Side-chain choices in a nanobody against a cupin barrel

The target was a Cupin 2 conserved barrel domain protein from Thermoproteota: MITRPKVVKANEVDILPVENARNTWIRVLISTSEAPTYAMRLFEMDIDGHIDAHSHPWEHEIFVLEGRVRIRVENDIYDLDPYTAIYIPPNKIHEYWNIGNTKAKFLCIIPVKPTLIE

The starting nanobody, numbered sequentially along its chain, was: QVQLQESGGGLVQAGGSLRLSCTTSGFDLKYLTLSWFRQAPGEEREFVGAISSSGRITDYADSVKGRFTISRDNAKNTFYLQMNSLKTEDTAVYYCAANFFFYSRKPGYYYYWGQGTQVTVSS

Predicted complex (target, then binder):
């Protein structure tokens, strides 16, 4: 865990391909080993980007920065424009699409210590 | 409840082979990427290799390419590091580390770690 402020430009952070996804990359801006409570990740989805449906025992707090993102949570569909936030509770099945004609970008914040939620 | 546990370490002569296991519990293996790191005394943790969640992508440090192989057995919730043609330079504590949806060669990207297993290669 770091004890000094961290300032990082997103374009200087490693860009890594996302598993179980198409045309989708992640930049880990503040990692799970650096901060005590939350990690901050930037997702970049190119045209036709997709993240397969999945669920896990931690929540997401998501804020769309660019483009247009479709997010399914269980049976509900949400089409999000820039400057729109969505909270996805733990253990809900969710899936993502870039439905726009440009690159989409969104912040995704997760807890550092995911807990089993039953 | 979420944990990783390495096993299979030990003493082996140079040129020999050893297989390490990393048993996982509490993970959804469909999304899990697993990496192996090692640490010699007084050194930083060093990337050894990684296997993607699908198993289709493997990545290895140059120092171990052609000698080490990572595999996974989802039925047993276990990942393996097969180490062949061992050298004294391979002596270290070996750790498995897990992430979801991506892997990195940098240990700072991992929250989930095993306790480590010692591998000692004698000449």
């Amino acid at each position: 865990m770091i004890t000094r402020p961290k300032v990082v430009k997103a374009n200087e952070v490693d860009i890594l391909p996302v598993e179980n996804a198409r045309n989708t990359w992640i930049r880990v801006l503040i990692s799970t080993s650096e901060a005590p409570t939350y990690a901050m990740r930037l997702f970049e989805m190119d045209i036709d980007g997709h993240i397969d449906a999945h669920s896990h025992p931690w929540e997401h707090e998501i804020f769309v920065l660019e483009g247009r993102v479709r997010i399914r949570v269980e049976n509900d569909i949400y089409d999000l424009d820039p400057y729109t936030a969505i909270y996805i509770p733990p253990n809900k099945i969710h899936e993502y699409w870039n439905i726009g004609n440009t690159k989409a970008k969104f912040l995704c914040i997760i807890p550092v210590k995911p807990t089993l939620i039953e | 409840q979420v944990q990783l546990q390495e096993s299979g370490g030990g003493l082996v002569q140079a040129g020999g082979s050893l297989r390490l296991s990393c048993t996982t519990s509490g993970f959804d293996l469909k999304y899990l990427t697993l990496s192996w790191f090692r640490q010699a005394p007084g050194e930083e943790r060093e990337f050894v290799g990684a296997i993607s969640s699908s198993g289709r992508i493997t990545d290895y440090a140059d120092s171990v390419k052609g000698r080490f192989t990572i595999s996974r057995d989802n039925a047993k919730n276990t990942f393996y590091l097969q180490m062949n043609s061992l050298k004294t330079e391979d002596t270290a504590v070996y750790y498995c580390a897990a992430n979801f949806f991506f892997y990195s060669r940098k240990p700072g990207y991992y929250y989930y770690w095993g306790q480590g297993t010692q591998v000692t290669v004698s000449s």

All structures and outcomes here are computed predictions, unverified by experiment.

The first candidate was I57R/Y103F. The binder's Ile57, in CDR2, had no stable contact, and Tyr103, in CDR3, grazed target Leu16. What the pair did, basically, was boost predicted binding. Arg57 formed a salt bridge with target Glu19, while Phe103 remained peripheral. Charge pairing probably helped, although neither substitution was tested alone. Both entered the parent sequence, the best design so far.

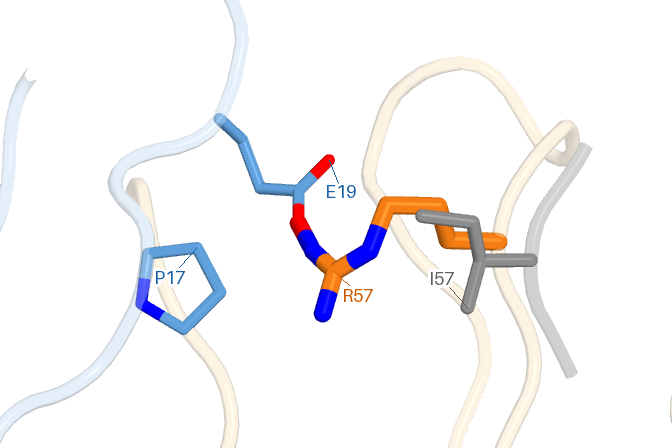
I57R near target Pro17 and Glu19, with the old side chain gray, the new one orange and target residues blue. Dashes in these pictures mark polar contacts in a single prediction; some don't hold up in repeat predictions, and the text doesn't count them.

S104M replaced a CDR3 serine that brushed target Leu16. This binder was a far weaker predicted hit than the parent sequence and was dropped. It could not be placed reliably on the target. Methionine may have been too bulky, but the contacts offered no explanation.

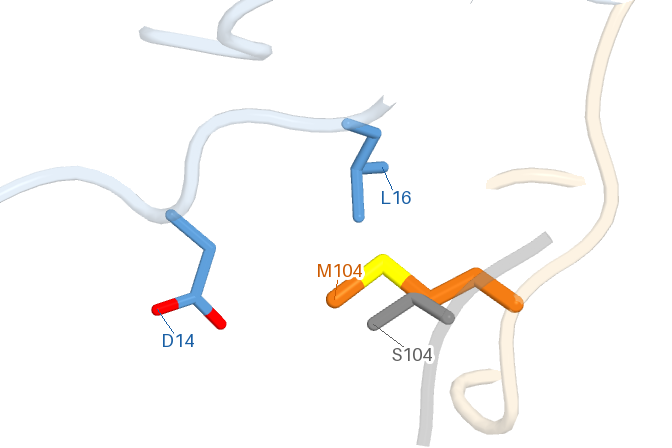
S104M near target Asp14 and Leu16.

S53K changed a CDR2 serine that hydrogen-bonded to target Asn20. With lysine in place, the binder was predicted to bind far worse. No dependable binding geometry emerged, suggesting that a long, charged side chain did not suit this polar site.

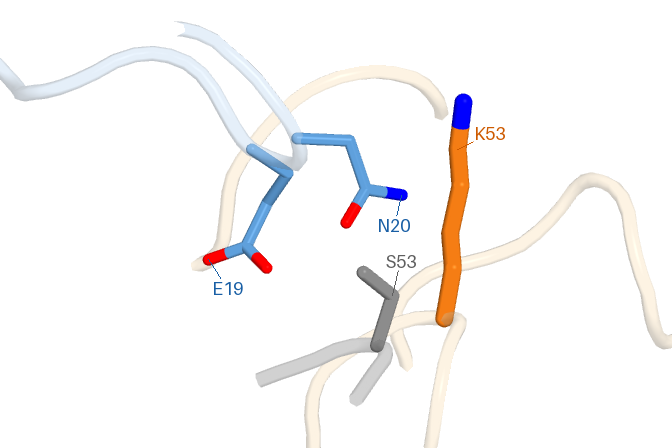
S53K beside target Glu19 and Asn20.

K106S/Y111D altered CDR3, where Lys106 formed a salt bridge with target Asp14 and Tyr111 lay against target Thr32, Val112 and Lys113. I'd call the pair a heavy loser for predicted binding. The modelled complex was uncertain, and removing either the positive charge or the aromatic ring could have been responsible.

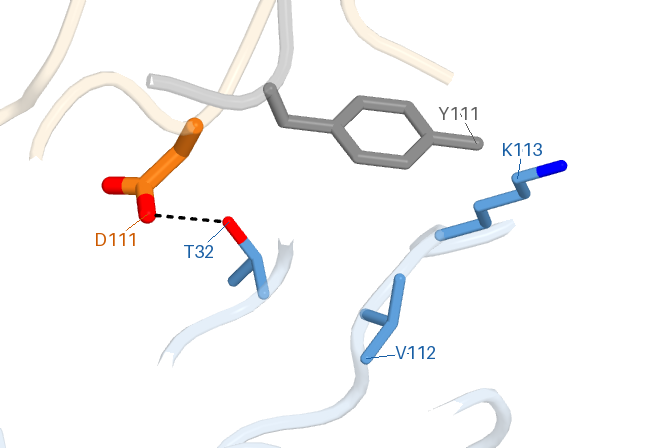
Y111D with target Thr32, Val112 and Lys113.

D28A replaced a CDR1 aspartate that skimmed target Ser55. As far as predicted binding went, it was beneficial, and it was kept. Ala28 rested against target Trp58, and the binder's neighbouring Phe27 gained contacts with target Pro57, Trp58 and Pro114. Removing the charge probably let the loop settle onto this nonpolar patch.

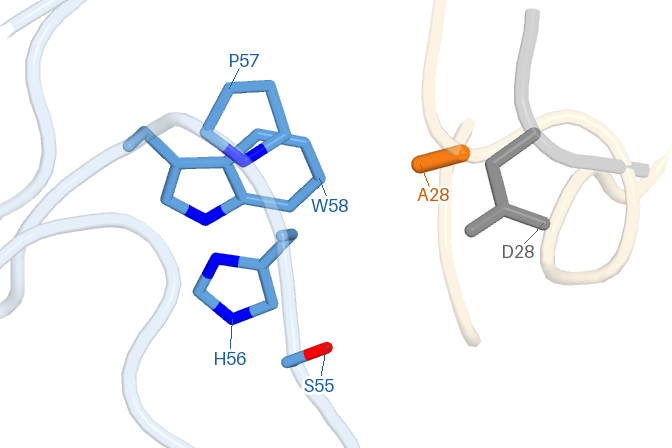
D28A near target Ser55, His56, Pro57 and Trp58.

T33G/Y109I changed Thr33 in CDR1, which grazed target Glu19, and Tyr109 in CDR3, which hydrogen-bonded to target Asp14 and touched Leu16. What this did was reduce predicted binding. Ile109 met target Val28 but could not supply the hydrogen bond, and Gly33 made no lasting contact. The missing bond may have mattered, though binder Ala28 and Arg57 also lost packing.

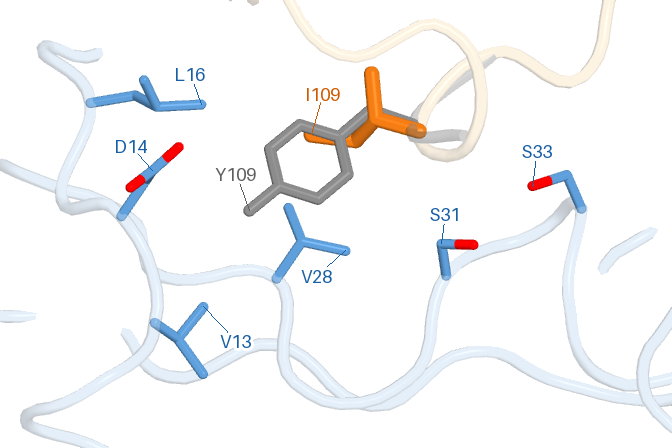
Y109I among target Asp14, Leu16, Val28 and Ser31.

K106M/Y112V replaced the CDR3 lysine paired with target Asp14 and a tyrosine that lightly touched target Val112 and Pro114. The result was a far weaker predicted hit than the parent sequence. Neither new residue held a contact, and CDR1 lost some packing, although binder Phe100 and Phe101 gained some. The broken salt bridge was a likely contributor.

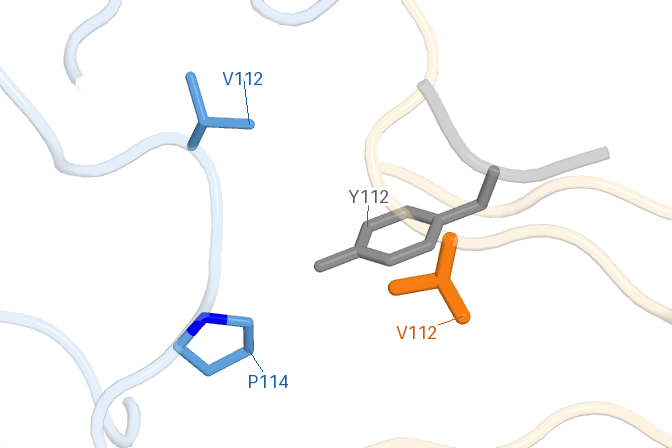
Binder Y112V near target Val112 and Pro114.

S52G/Y111F changed Ser52 in CDR2, which lay against target Glu19, and Tyr111 in CDR3, which covered target Thr32 and Val112. With both in place, the binder was expected to bind better, and it became the parent sequence. Phe111 kept the ring's contacts, suggesting that the hydroxyl was dispensable. Gly52 barely reached target Glu19, but binder Ser53 gained a backbone hydrogen bond to that residue. Glycine may have let the loop adjust, though the credit could not be divided.

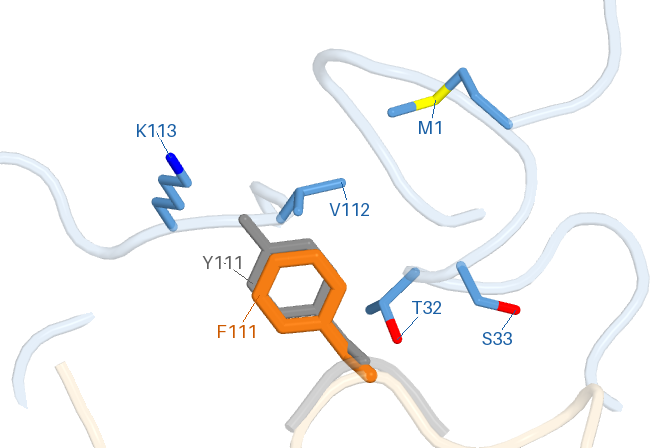
Y111F with target Thr32, Ser33, Val112 and Lys113.

A28E/Y110T replaced the CDR1 alanine on target Trp58 and a CDR3 tyrosine that brushed target Ser33. I'd call this a large predicted loss. Thr110 gained a backbone hydrogen bond to target Thr32, but Glu28 held no contact and binder Phe27 left target Pro114. As with the original aspartate, an acid at position 28 seemed ill suited to the nonpolar patch.

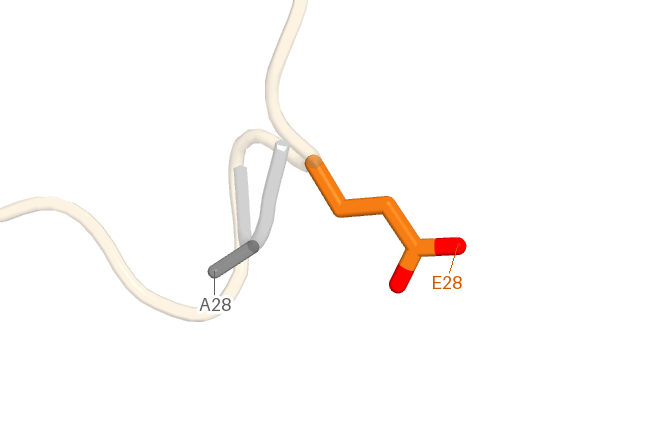
A28E, with the old binder laid onto the new pose.

F101Y/Y109F altered CDR3. Phe101 lay against target His54 and His56 and shared a backbone hydrogen bond with Glu19, while Tyr109 hydrogen-bonded to target Asp14. For predicted binding, the pair was strongly detrimental. Tyr101 preserved its predecessor's contacts, whereas Phe109 touched target Val28 and Ser31 without bonding to Asp14. The missing hydroxyl was a plausible cause, though CDR1 packing also diminished.

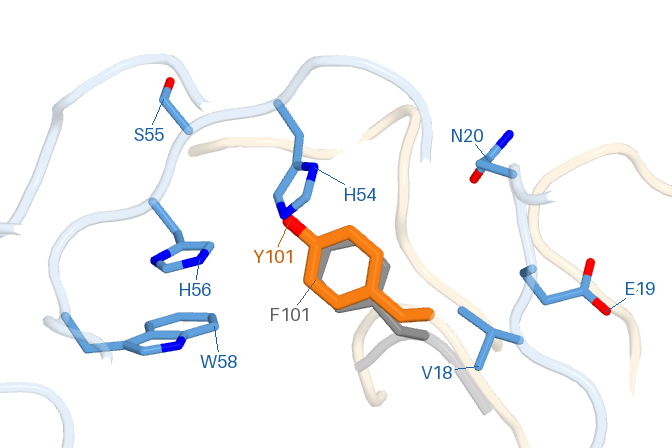
F101Y among target Val18, Glu19, His54 and His56.

F102E/Y109D replaced CDR3's Phe102, seated on target Leu16, Ile26 and Val28, and Tyr109, which contacted target Asp14 and Val28. Its effect was to cut predicted binding sharply. No trustworthy complex resulted. The acids were presumably costly to bury on hydrophobic surface, and Asp109 may have repelled target Asp14.

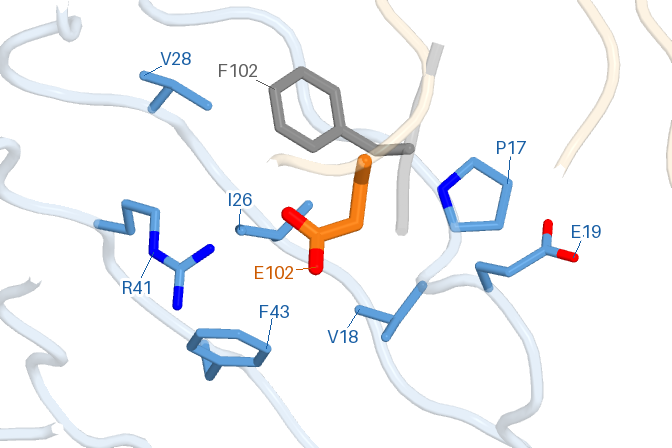
F102E near target Ile26, Val28, Arg41 and Phe43.

R57N/F101Y changed the CDR2 arginine that touched target Pro17 and paired with Glu19, along with the CDR3 ring on target His54 and His56. This binder was a weaker predicted hit than the parent sequence. Tyr101 added contact with target Trp58, but Asn57 offered Glu19 only a hydrogen bond, probably a poor exchange for a salt bridge. Since F101Y/Y109F had fared worse still, Y109F appeared costlier than R57N.

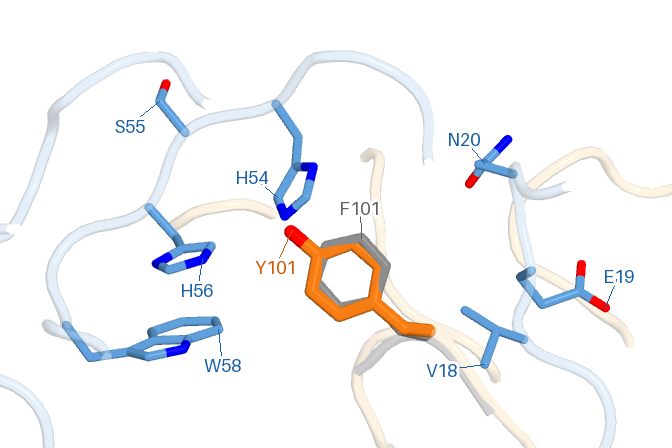
F101Y with target Glu19, His54, His56 and Trp58.

K106A/Y112W replaced CDR3's salt-bridge partner for target Asp14 and the tyrosine grazing target Val112. With these in place, the binder was expected to bind worse. Trp112 reached target Trp58, but binder Ala28 lost its contact there, and Ala106 made no stable contact. The new packing apparently did not repay these losses.

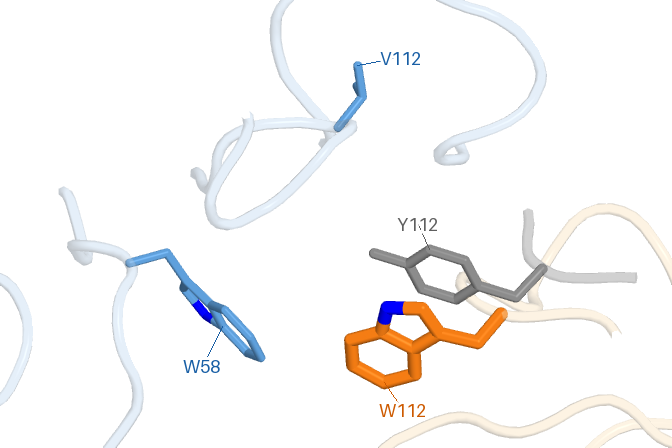
Binder Y112W near target Trp58 and Val112.

F27G removed the CDR1 ring that lay across target Pro57, Trp58 and Pro114. I'd call it a loser for predicted binding. Gly27 held no contact, so this lone substitution suggested that the ring's burial was useful.

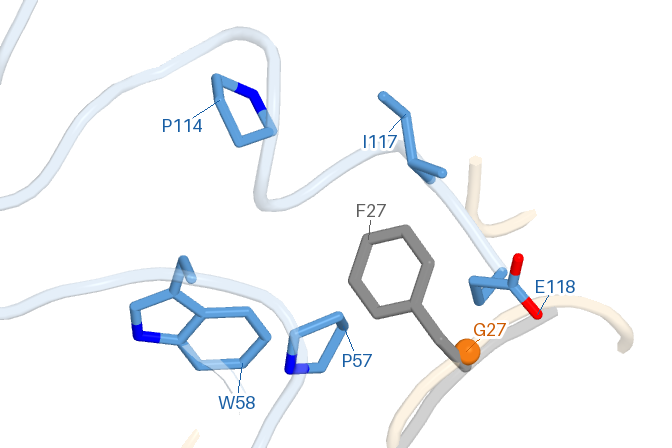
F27G beside target Pro57, Trp58 and Pro114.

F27G/S53R removed the same ring and replaced the CDR2 serine hydrogen-bonded to target Glu19 and Asn20. As far as predicted binding went, this was strongly detrimental. Gly27 again held no contact. Arg53 kept the hydrogen bonds, but binder Ala28, Lys106 and Gly108 lost contacts. The drop exceeded that of F27G alone, suggesting that a long side chain at position 53 disturbed the wider fit.

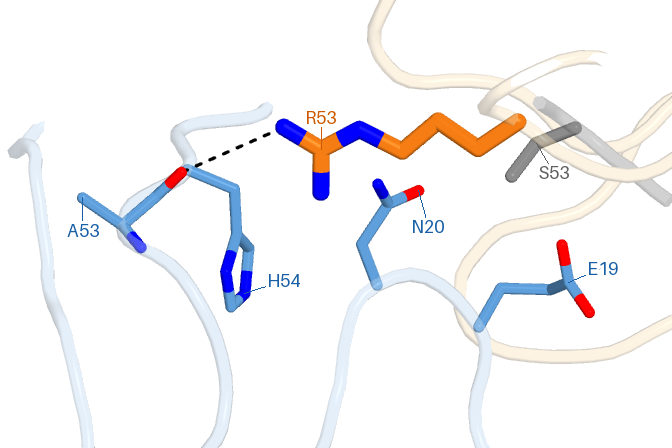
S53R near target Glu19, Asn20, Ala53 and His54.

The best design carried D28A/S52G/I57R/Y103F/Y111F and had a confidently modelled interface. It was predicted to bind far better than the start: QVQLQESGGGLVQAGGSLRLSCTTSGFALKYLTLSWFRQAPGEEREFVGAIGSSGRRTDYADSVKGRFTISRDNAKNTFYLQMNSLKTEDTAVYYCAANFFFFSRKPGYYFYWGQGTQVTVSS

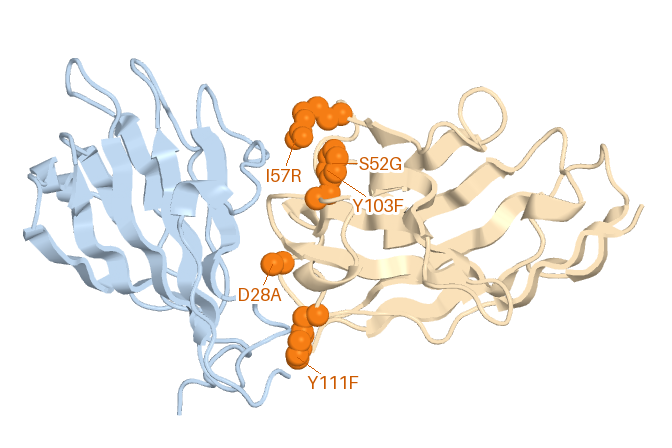
The final complex, with the target pale blue, the binder pale orange and side chains that differ from the start as orange spheres.

Overall, the predictions favored aromatic rings on the target's nonpolar and ring-bearing surfaces: binder Phe27 and Phe100 on Trp58, Phe101 on His54 and His56, Phe102 on Leu16, Ile26 and Val28, and Phe111 on Thr32 and Val112. They also favored partners for the target's acids, with Arg57 facing Glu19, and Lys106 and the Tyr109 hydroxyl facing Asp14. Small residues suited binder positions 28, 52, 53 and 104.

Although many of these preferences rested on paired substitutions, the predictions argued against acids at binder positions 28, 102, 109 and 111, long side chains at 53 and 104, and giving up the Phe27 ring or the salt bridges.